# Substitutions in a minibinder against a DUF488 domain-containing protein

Our target was a DUF488 domain-containing protein: MTDRIRTRRIHDPVSDDDGYRVLVDRVWPRGISKQAAALDEWCRELAPSTELRKWFGHDPERWQGFREAYRDELAQCPEALSRLMEQMEKGRVTLLYSASDREHNQAVVLAEVLAQEWAETMGPNESSSPVCYADQVRDTGANRG

We started from this 94-residue minibinder: QAAEDFETYEDLRDYLDDLAGEGDLSEEERELREELREVMEDLVERGEYEGIGERLEDIQERLDEIYEDDVDPGVYEFLGELSVRADAELEALQ

In silico complex, binder last:
């Protein structure tokens, strides 16, 4: 996974390395004040639908079904995904979630989707060129040096 | 920026009245309003803090189900702040 996206539980202490802090819950997490959360964005649009979240109920046996359904929901939000991709161009984006399970939550799935989108738009370097300025800005932008 | 700053139950009640619009409230809306009022009475008038955070969390979820994206995020922030305060008060009583 690229350095541009990661997930952290919102109850973890704020880190200088978090960059752009984005909450991806539908409702406000319990036990965290607005000041303590230190959010740059609350992106309710990309959080799972209430129906999907309630169906999942953090049941490990439903994890694969949740991943599939949530990816389908995210496919309906290309503009919100693009907005976060623009933030990833500027620096790290940290997706925040309130769930206690750090491995089986919506932020993990969203991070995977964004990382995949990032790799597809930035692409693995096709050329060994130290600078991929051969690009027109037409479709790939800068390549990593 | 976008989120309003709610300071009192009356601010929230007035906001929700506007959000619901004219006409009779649905059964779901009436139940939500009753639970919100009861939580606020327990919290503010009776000083009863047990379970308040959980009830406020449930109220947020019901707001989201009924009104979806029409709810100003400040509503959820206000309810979250009340939950933080209720938890702190409860801990202070121990």
């Amino acid at each position: 996974m690229t350095d541009r996206i990661r997930t952290r539980r919102i109850h973890d202490p704020v880190s200088d390395d978090d960059g752009y802090r984005v909450l991806v819950d539908r409702v406000w997490p319990r036990g965290i004040s607005k000041q303590a959360a230190a959010l740059d964005e609350w992106c309710r649009e990309l959080a799972p639908s209430t129906e999907l979240r309630k169906w999942f109920g953090h049941d490990p046996e439903r994890w694969q079904g949740f991943r599939e359904a949530y990816r389908d929901e995210l496919a309906q939000c290309p503009e919100a995904l693009s907005r976060l991709m623009e933030q990833m161009e500027k620096g790290r984006v940290t997706l925040l979630y309130s769930a206690s399970d750090r491995e089986h939550n919506q932020a993990v799935v969203l991070a995977e989707v964004l990382a995949q989108e990032w790799a597809e738009t930035m692409g693995p370097n096709e050329s060994s060129s130290p600078v991929c300025y051969a690009d027109q800005v037409r479709d790939t932008g800068a390549n990593r040096g | 920026q976008a989120a309003e700053d709610f300071e009192t139950y009356e601010d929230l009640r007035d906001y929700l009245d506007d959000l619901a619009g004219e006409g009779d409230l649905s059964e779901e809306e009436r139940e939500l309003r009753e639970e919100l009022r009861e939580v606020m009475e327990d919290l503010v008038e009776r000083g009863e803090y047990e379970g308040i955070g959980e009830r406020l969390e449930d109220i947020q979820e019901r707001l989201d189900e009924i009104y979806e994206d029409d709810v100003d995020p400040g509503v959820y922030e206000f309810l979250g702040e009340l939950s933080v305060r209720a938890d702190a008060e409860l801990e202070a009583l121990q």

Every structure and binding outcome here is a computational prediction, and none has been measured.

## E81K

Our first mutant, E81K, was far less likely to bind, by the model, than the starting design, our initial baseline. In the binder's helix 4, E81 had rested against target S33 and hydrogen-bonded to the backbone of K34. With lysine, the complex could not be modelled reliably. A positive side chain probably could not accept that bond, and may have been repelled by K34.

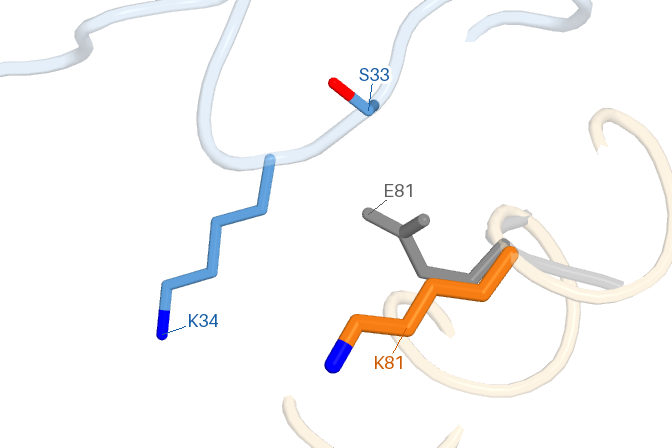
E81K beside target S33 and K34, laid onto the earlier design's pose, with the old side chain gray, the new one orange and target residues blue. Throughout, dashed lines are the polar contacts of just the one model drawn; the text goes by what most predictions agree on, which may be fewer bonds.

## Y76V

Y76V gave a much poorer predicted binder. The tyrosine, also in helix 4, had lain against target V27, W42 and R44, and the valine mutant had no trustworthy placement. Valine is hydrophobic too, but was presumably too short to cover what an aromatic ring could.

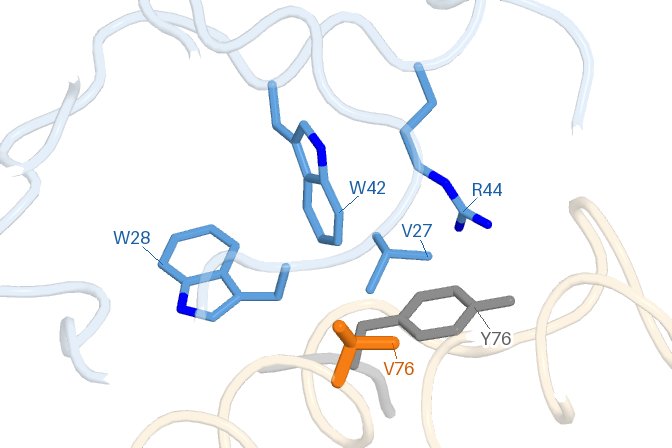
Y76V with target V27, W28, W42 and R44.

## D69A

With D69A, the modelled chance of binding fell sharply. D69, in the loop between binder helices 3 and 4, had formed a salt bridge with target R26. Alanine has no charge to offer, and the binding arrangement became uncertain. That suggests the loop's acid helped anchor the binder.

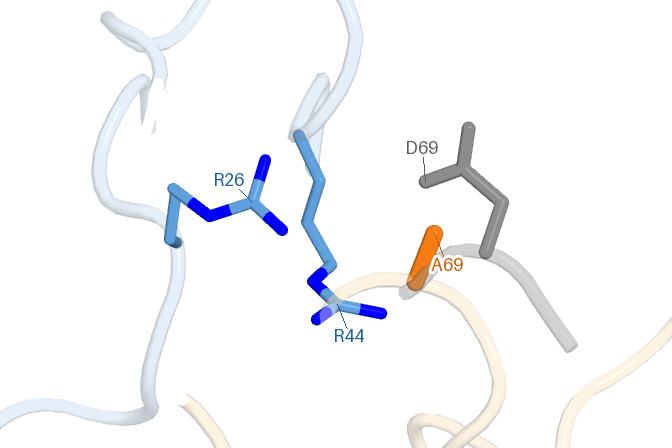
D69A with target R26 and R44.

## Q60M

Q60M made a poorer predicted binder. From helix 3, the glutamine had touched target V27 and W28 and hydrogen-bonded to the W28 backbone. Methionine kept only the V27 contact, while binder D64 also came to touch V27. The two side chains are similar in size, so the missing amide is a plausible explanation.

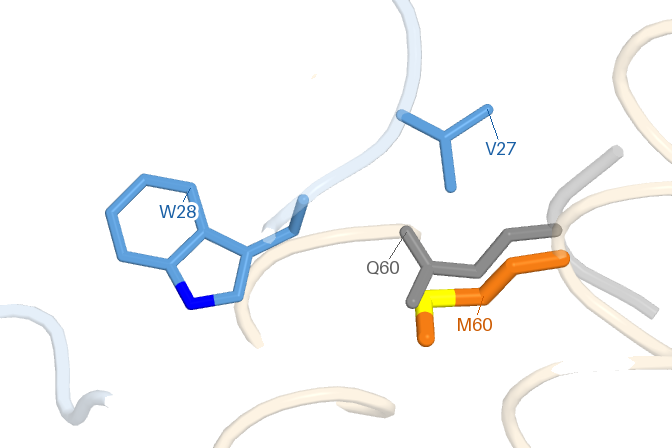
Q60M with target V27 and W28.

## E68D and D69S

Next came two loop substitutions, E68D and D69S, and this mutant was less likely to bind, by the model. E68 had only grazed target R26 and R44, whereas D68 formed a salt bridge with R26. Meanwhile, S69 gave up the R26 bridge and just brushed R44. Moving the bridge may have partly compensated, but we cannot separate the two effects.

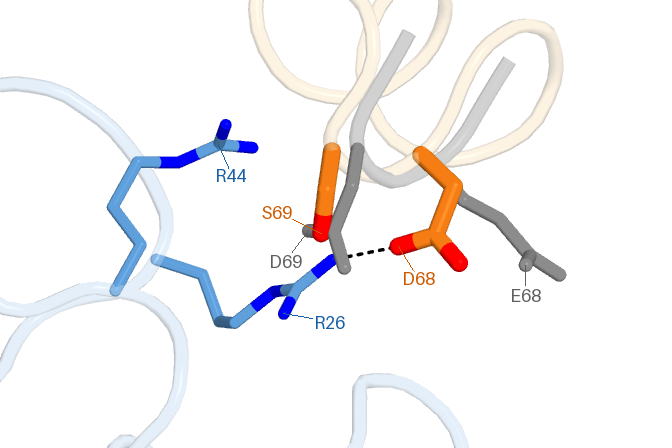
E68D and D69S with target R26 and R44.

## E68W and E77L

Combining E68W with E77L produced a better predicted binder, which became the baseline. In the loop, tryptophan stayed as marginal to target R26 and R44 as glutamate had been. In helix 4, L77 kept the contacts with target W28 and K34 but lost the salt bridge to K34. Leucine might suit that aromatic ring and the lysine's hydrocarbon stem, although neither substitution was tested alone.

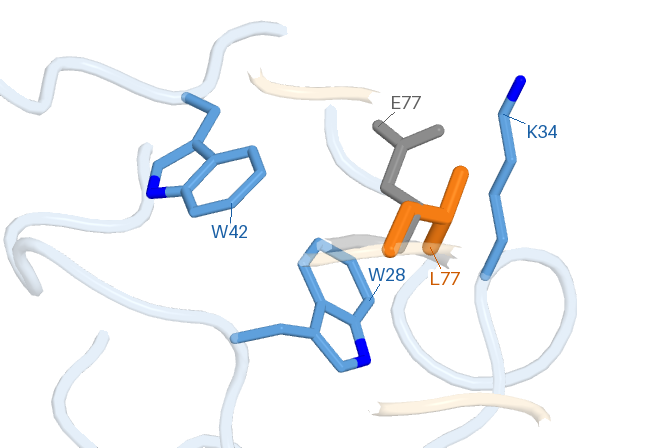
E77L with target W28, K34 and W42.

## E65K and L77M

By the model, E65K with L77M was far less likely to bind. E65, in helix 3, had touched target T50 and K54, forming a salt bridge with the latter, and L77 had sat against W28 and K34. The mutant could not be placed with confidence. Lysine facing lysine is an obvious suspect, but the more flexible methionine may have contributed.

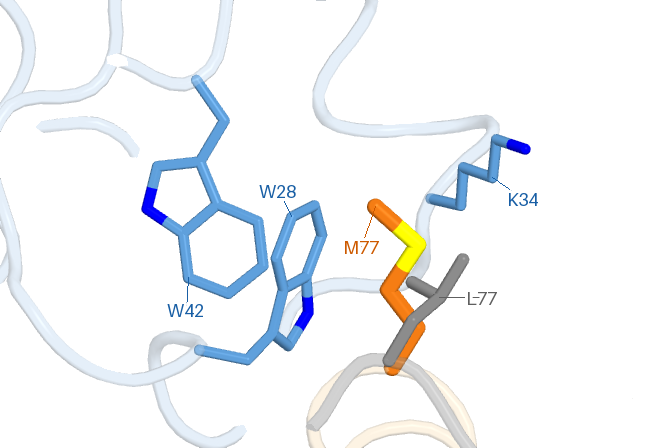
L77M with target W28, K34 and W42.

## W68G

W68G was a better predicted binder, and we carried it forward with L77. Tryptophan and glycine both made only glancing contact with target R26 and R44, so the contacts did not explain the gain. Perhaps glycine let the loop settle more easily. The bulky ring, at least, appeared dispensable.

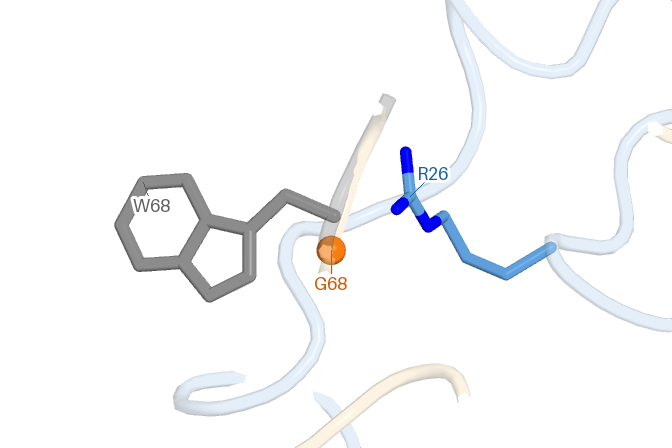
W68G with target R26.

## G53N and Q60M

Pairing G53N with Q60M in helix 3 gave a much poorer predicted binder. N53 leaned against target R30, which glycine had scarcely reached, and binder S83 gained a hydrogen bond to the backbone of target G31. M60 touched both V27 and W28 this time, but again lacked the backbone hydrogen bond. That loss fits the earlier Q60M result, though asparagine's share remains unknown.

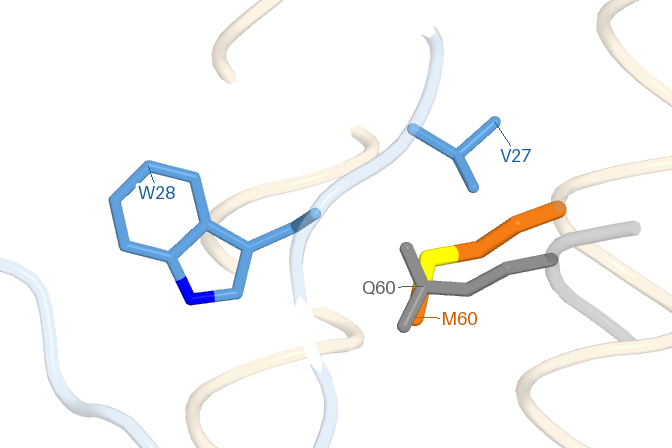
Q60M with target V27 and W28.

## V71E

The loop mutant V71E was less likely to bind, by the model. Valine had hardly met target R44, and glutamate formed a salt bridge with it. Binder P73 also gained contact with R44, while L77 lost a contact with target W42. The contacts leave the cause unclear, but notice that an added salt bridge did not guarantee a better prediction.

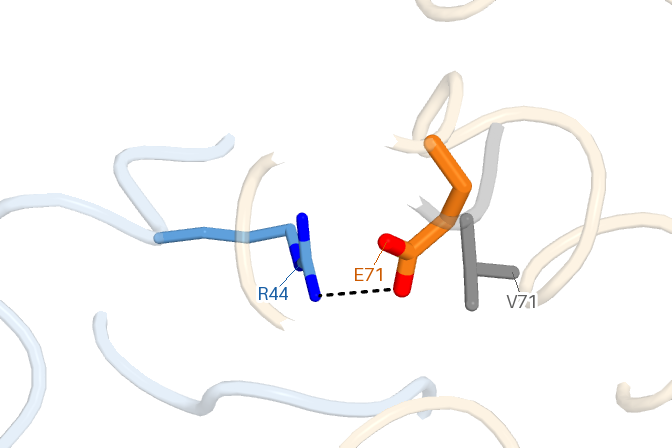
V71E with target R44.

## G68E and E81W

G68E together with E81W left us with a far poorer predicted binder. Position 68 still only skimmed target R26 and R44. W81, however, made no lasting contact with the target, giving up glutamate's contact with S33 and its bond to the K34 backbone. As with E81K, losing that acceptor may have been costly, although two positions had changed.

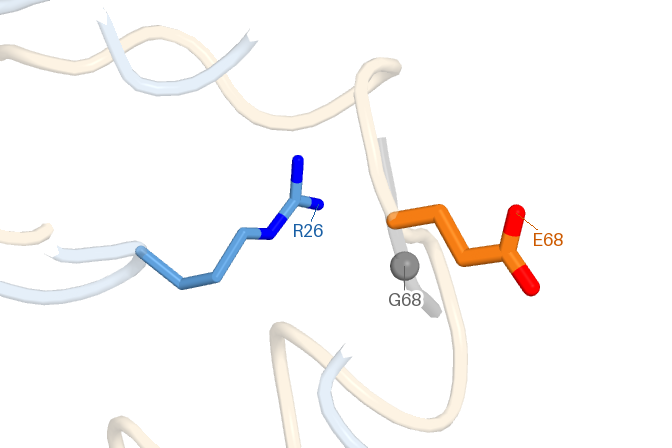
G68E with target R26.

## E54D and G68E

The mutant carrying E54D and G68E was more likely to bind, by the model, and became the baseline. In helix 3, E54 had made little contact with target R30, but the shorter D54 formed a salt bridge with it, as did binder E57. E68 now hydrogen-bonded to target R26 through backbone. Binder P73 gained contact with R44, and L77 lost W42.

Acids gathering around R30 offer a plausible reason, though the credit belongs to the pair. Since G68E was tolerated here, E81W looks the likelier cause of the preceding drop.

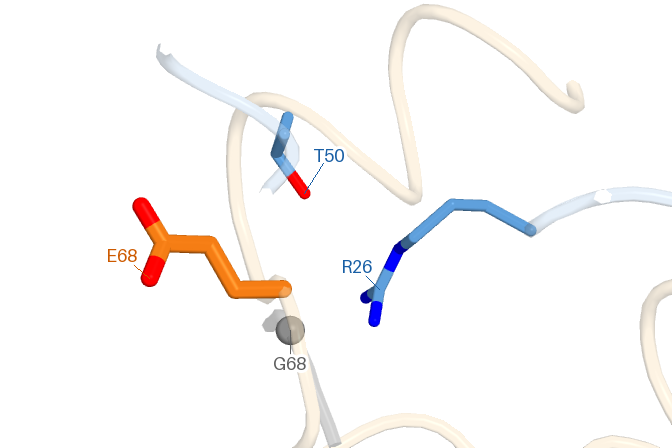
G68E with target R26 and T50.

## E61A and D64M

Predicted binding suffered badly with E61A and D64M, both in helix 3. E61 had formed a salt bridge with target R53. D64 had nestled against R26, V27 and T50, bridging to R26 and R53 and hydrogen-bonding to T50. No dependable complex emerged for the mutant, probably because two nonpolar side chains could not satisfy this basic patch.

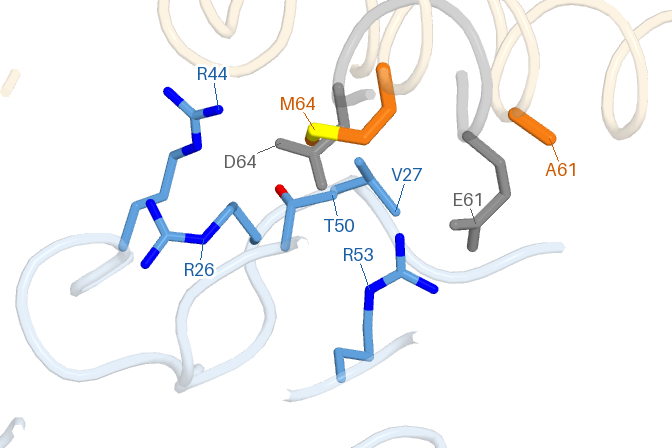
D64M and E61A with target R26, V27, R44, T50 and R53.

## D64A and L77E

D64A with L77E was also much less likely to bind, by the model, and its position on the target was unresolved. Alanine removed the carboxylate serving target R26, R53 and T50, while glutamate replaced the leucine against W28 and K34. The starting design had formed a modelled complex with E77, so I would suspect D64A more, without ruling out either.

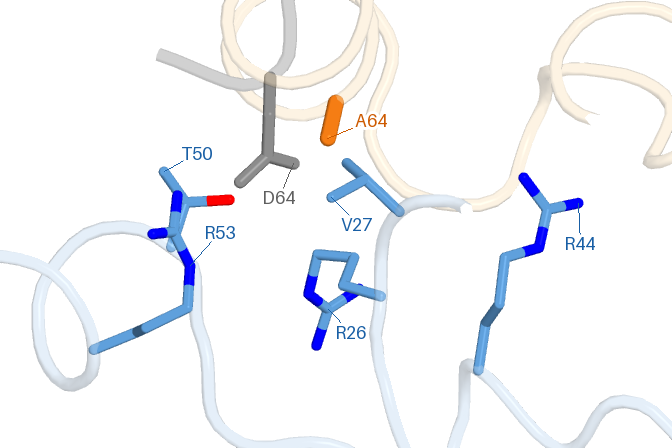
D64A with target R26, V27, R44, T50 and R53.

## D54E and D64A

D54E and D64A likewise yielded a far poorer predicted binder, but here we could inspect the contacts. A64 lost the salt bridges and hydrogen bond, and only brushed target V27 and T50. E54 drew back from R30, binder E57 lost its R30 bridge, and E68 lost its backbone bond to R26. Every mutant lacking D64 had fared badly, which suggests it mattered, though each carried a second substitution.

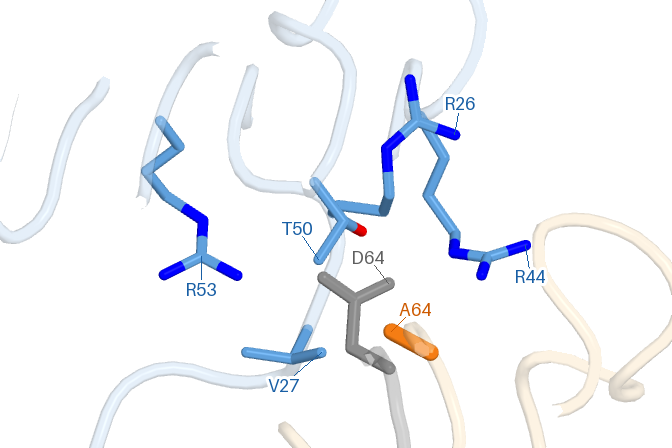
D64A with target R26, V27, R44, T50 and R53.

## G80A

G80A, a single added methyl group in helix 4, made binding far less likely in the model. Alanine pressed against target W28, which glycine had only skirted, and binder E61 gained a salt bridge with K54. But Q60 stopped packing against W28, E68 lost its bond to R26, and P73 lost R44. Glycine had probably left room for the two proteins to sit close.

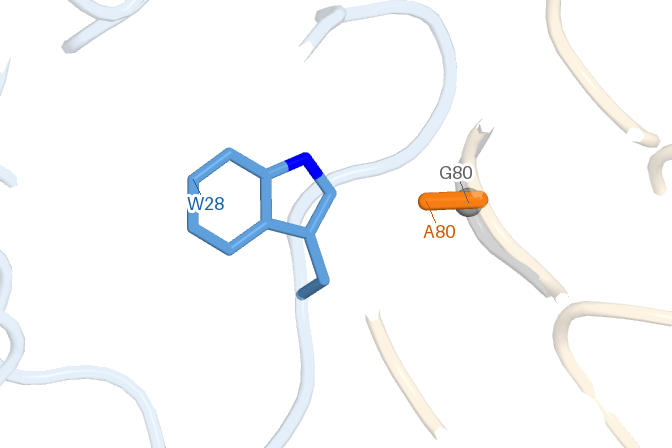
G80A with target W28.

## D24G

D24G left the predicted likelihood of binding essentially unchanged, and the baseline stayed. Neither aspartate nor glycine in this binder loop made sustained contact with the target, which is consistent with the small effect.

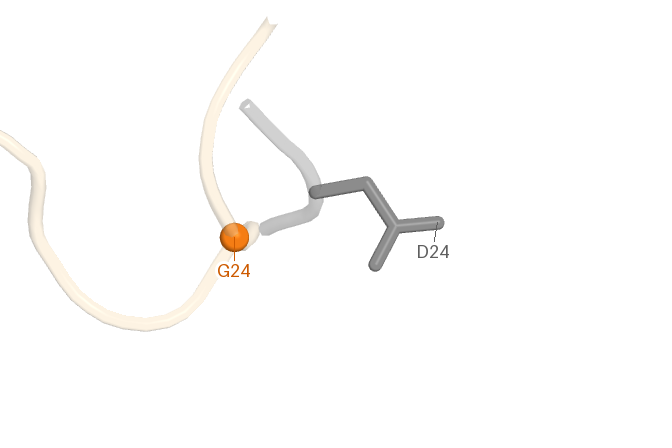
D24G, with no target residue close enough to be drawn.

## What the predictions favored

The best design overall came from the E54D and G68E mutant: QAAEDFETYEDLRDYLDDLAGEGDLSEEERELREELREVMEDLVERGEYEGIGDRLEDIQERLDEIYEDDVDPGVYLFLGELSVRADAELEALQ

Position 68 had returned to glutamate, so only E54D and E77L distinguished it from the start. It was a far better predicted binder, with a confidently modelled interface.

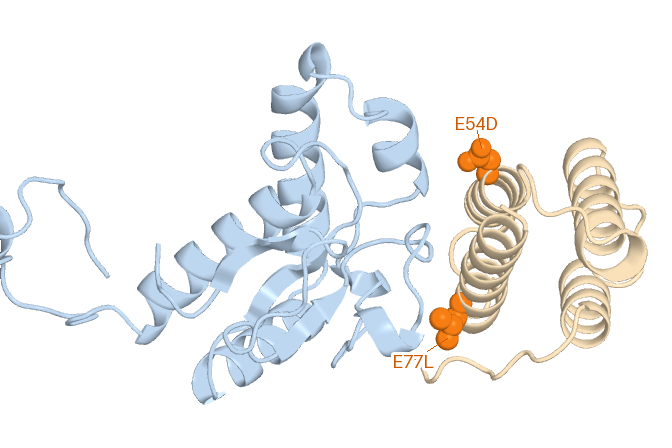
The final complex, with the target pale blue, the binder pale orange and side chains that differ from the start as orange spheres.

So what did this target want? The predictions favored well-placed acids facing its basic residues: binder D54, E57 and D87 at R30, E61 and D64 at R53, and D64 and D69 at R26. They also favored polar partners for its exposed backbone, with Q60 at W28 and E81 at K34. Some of these, including E57 and D87, were never varied.

For packing, the predictions favored aromatic Y76 against V27, W42 and R44, leucine at 77 against W28 and K34, and glycine at 80 to leave space. Binder P73 and V84 added further nonpolar contact, while position 68 accepted very different residues. The changes to avoid, by the model, were removing the anchoring acids or the Q60 amide, putting lysine opposite target lysines, shrinking Y76 and crowding W28.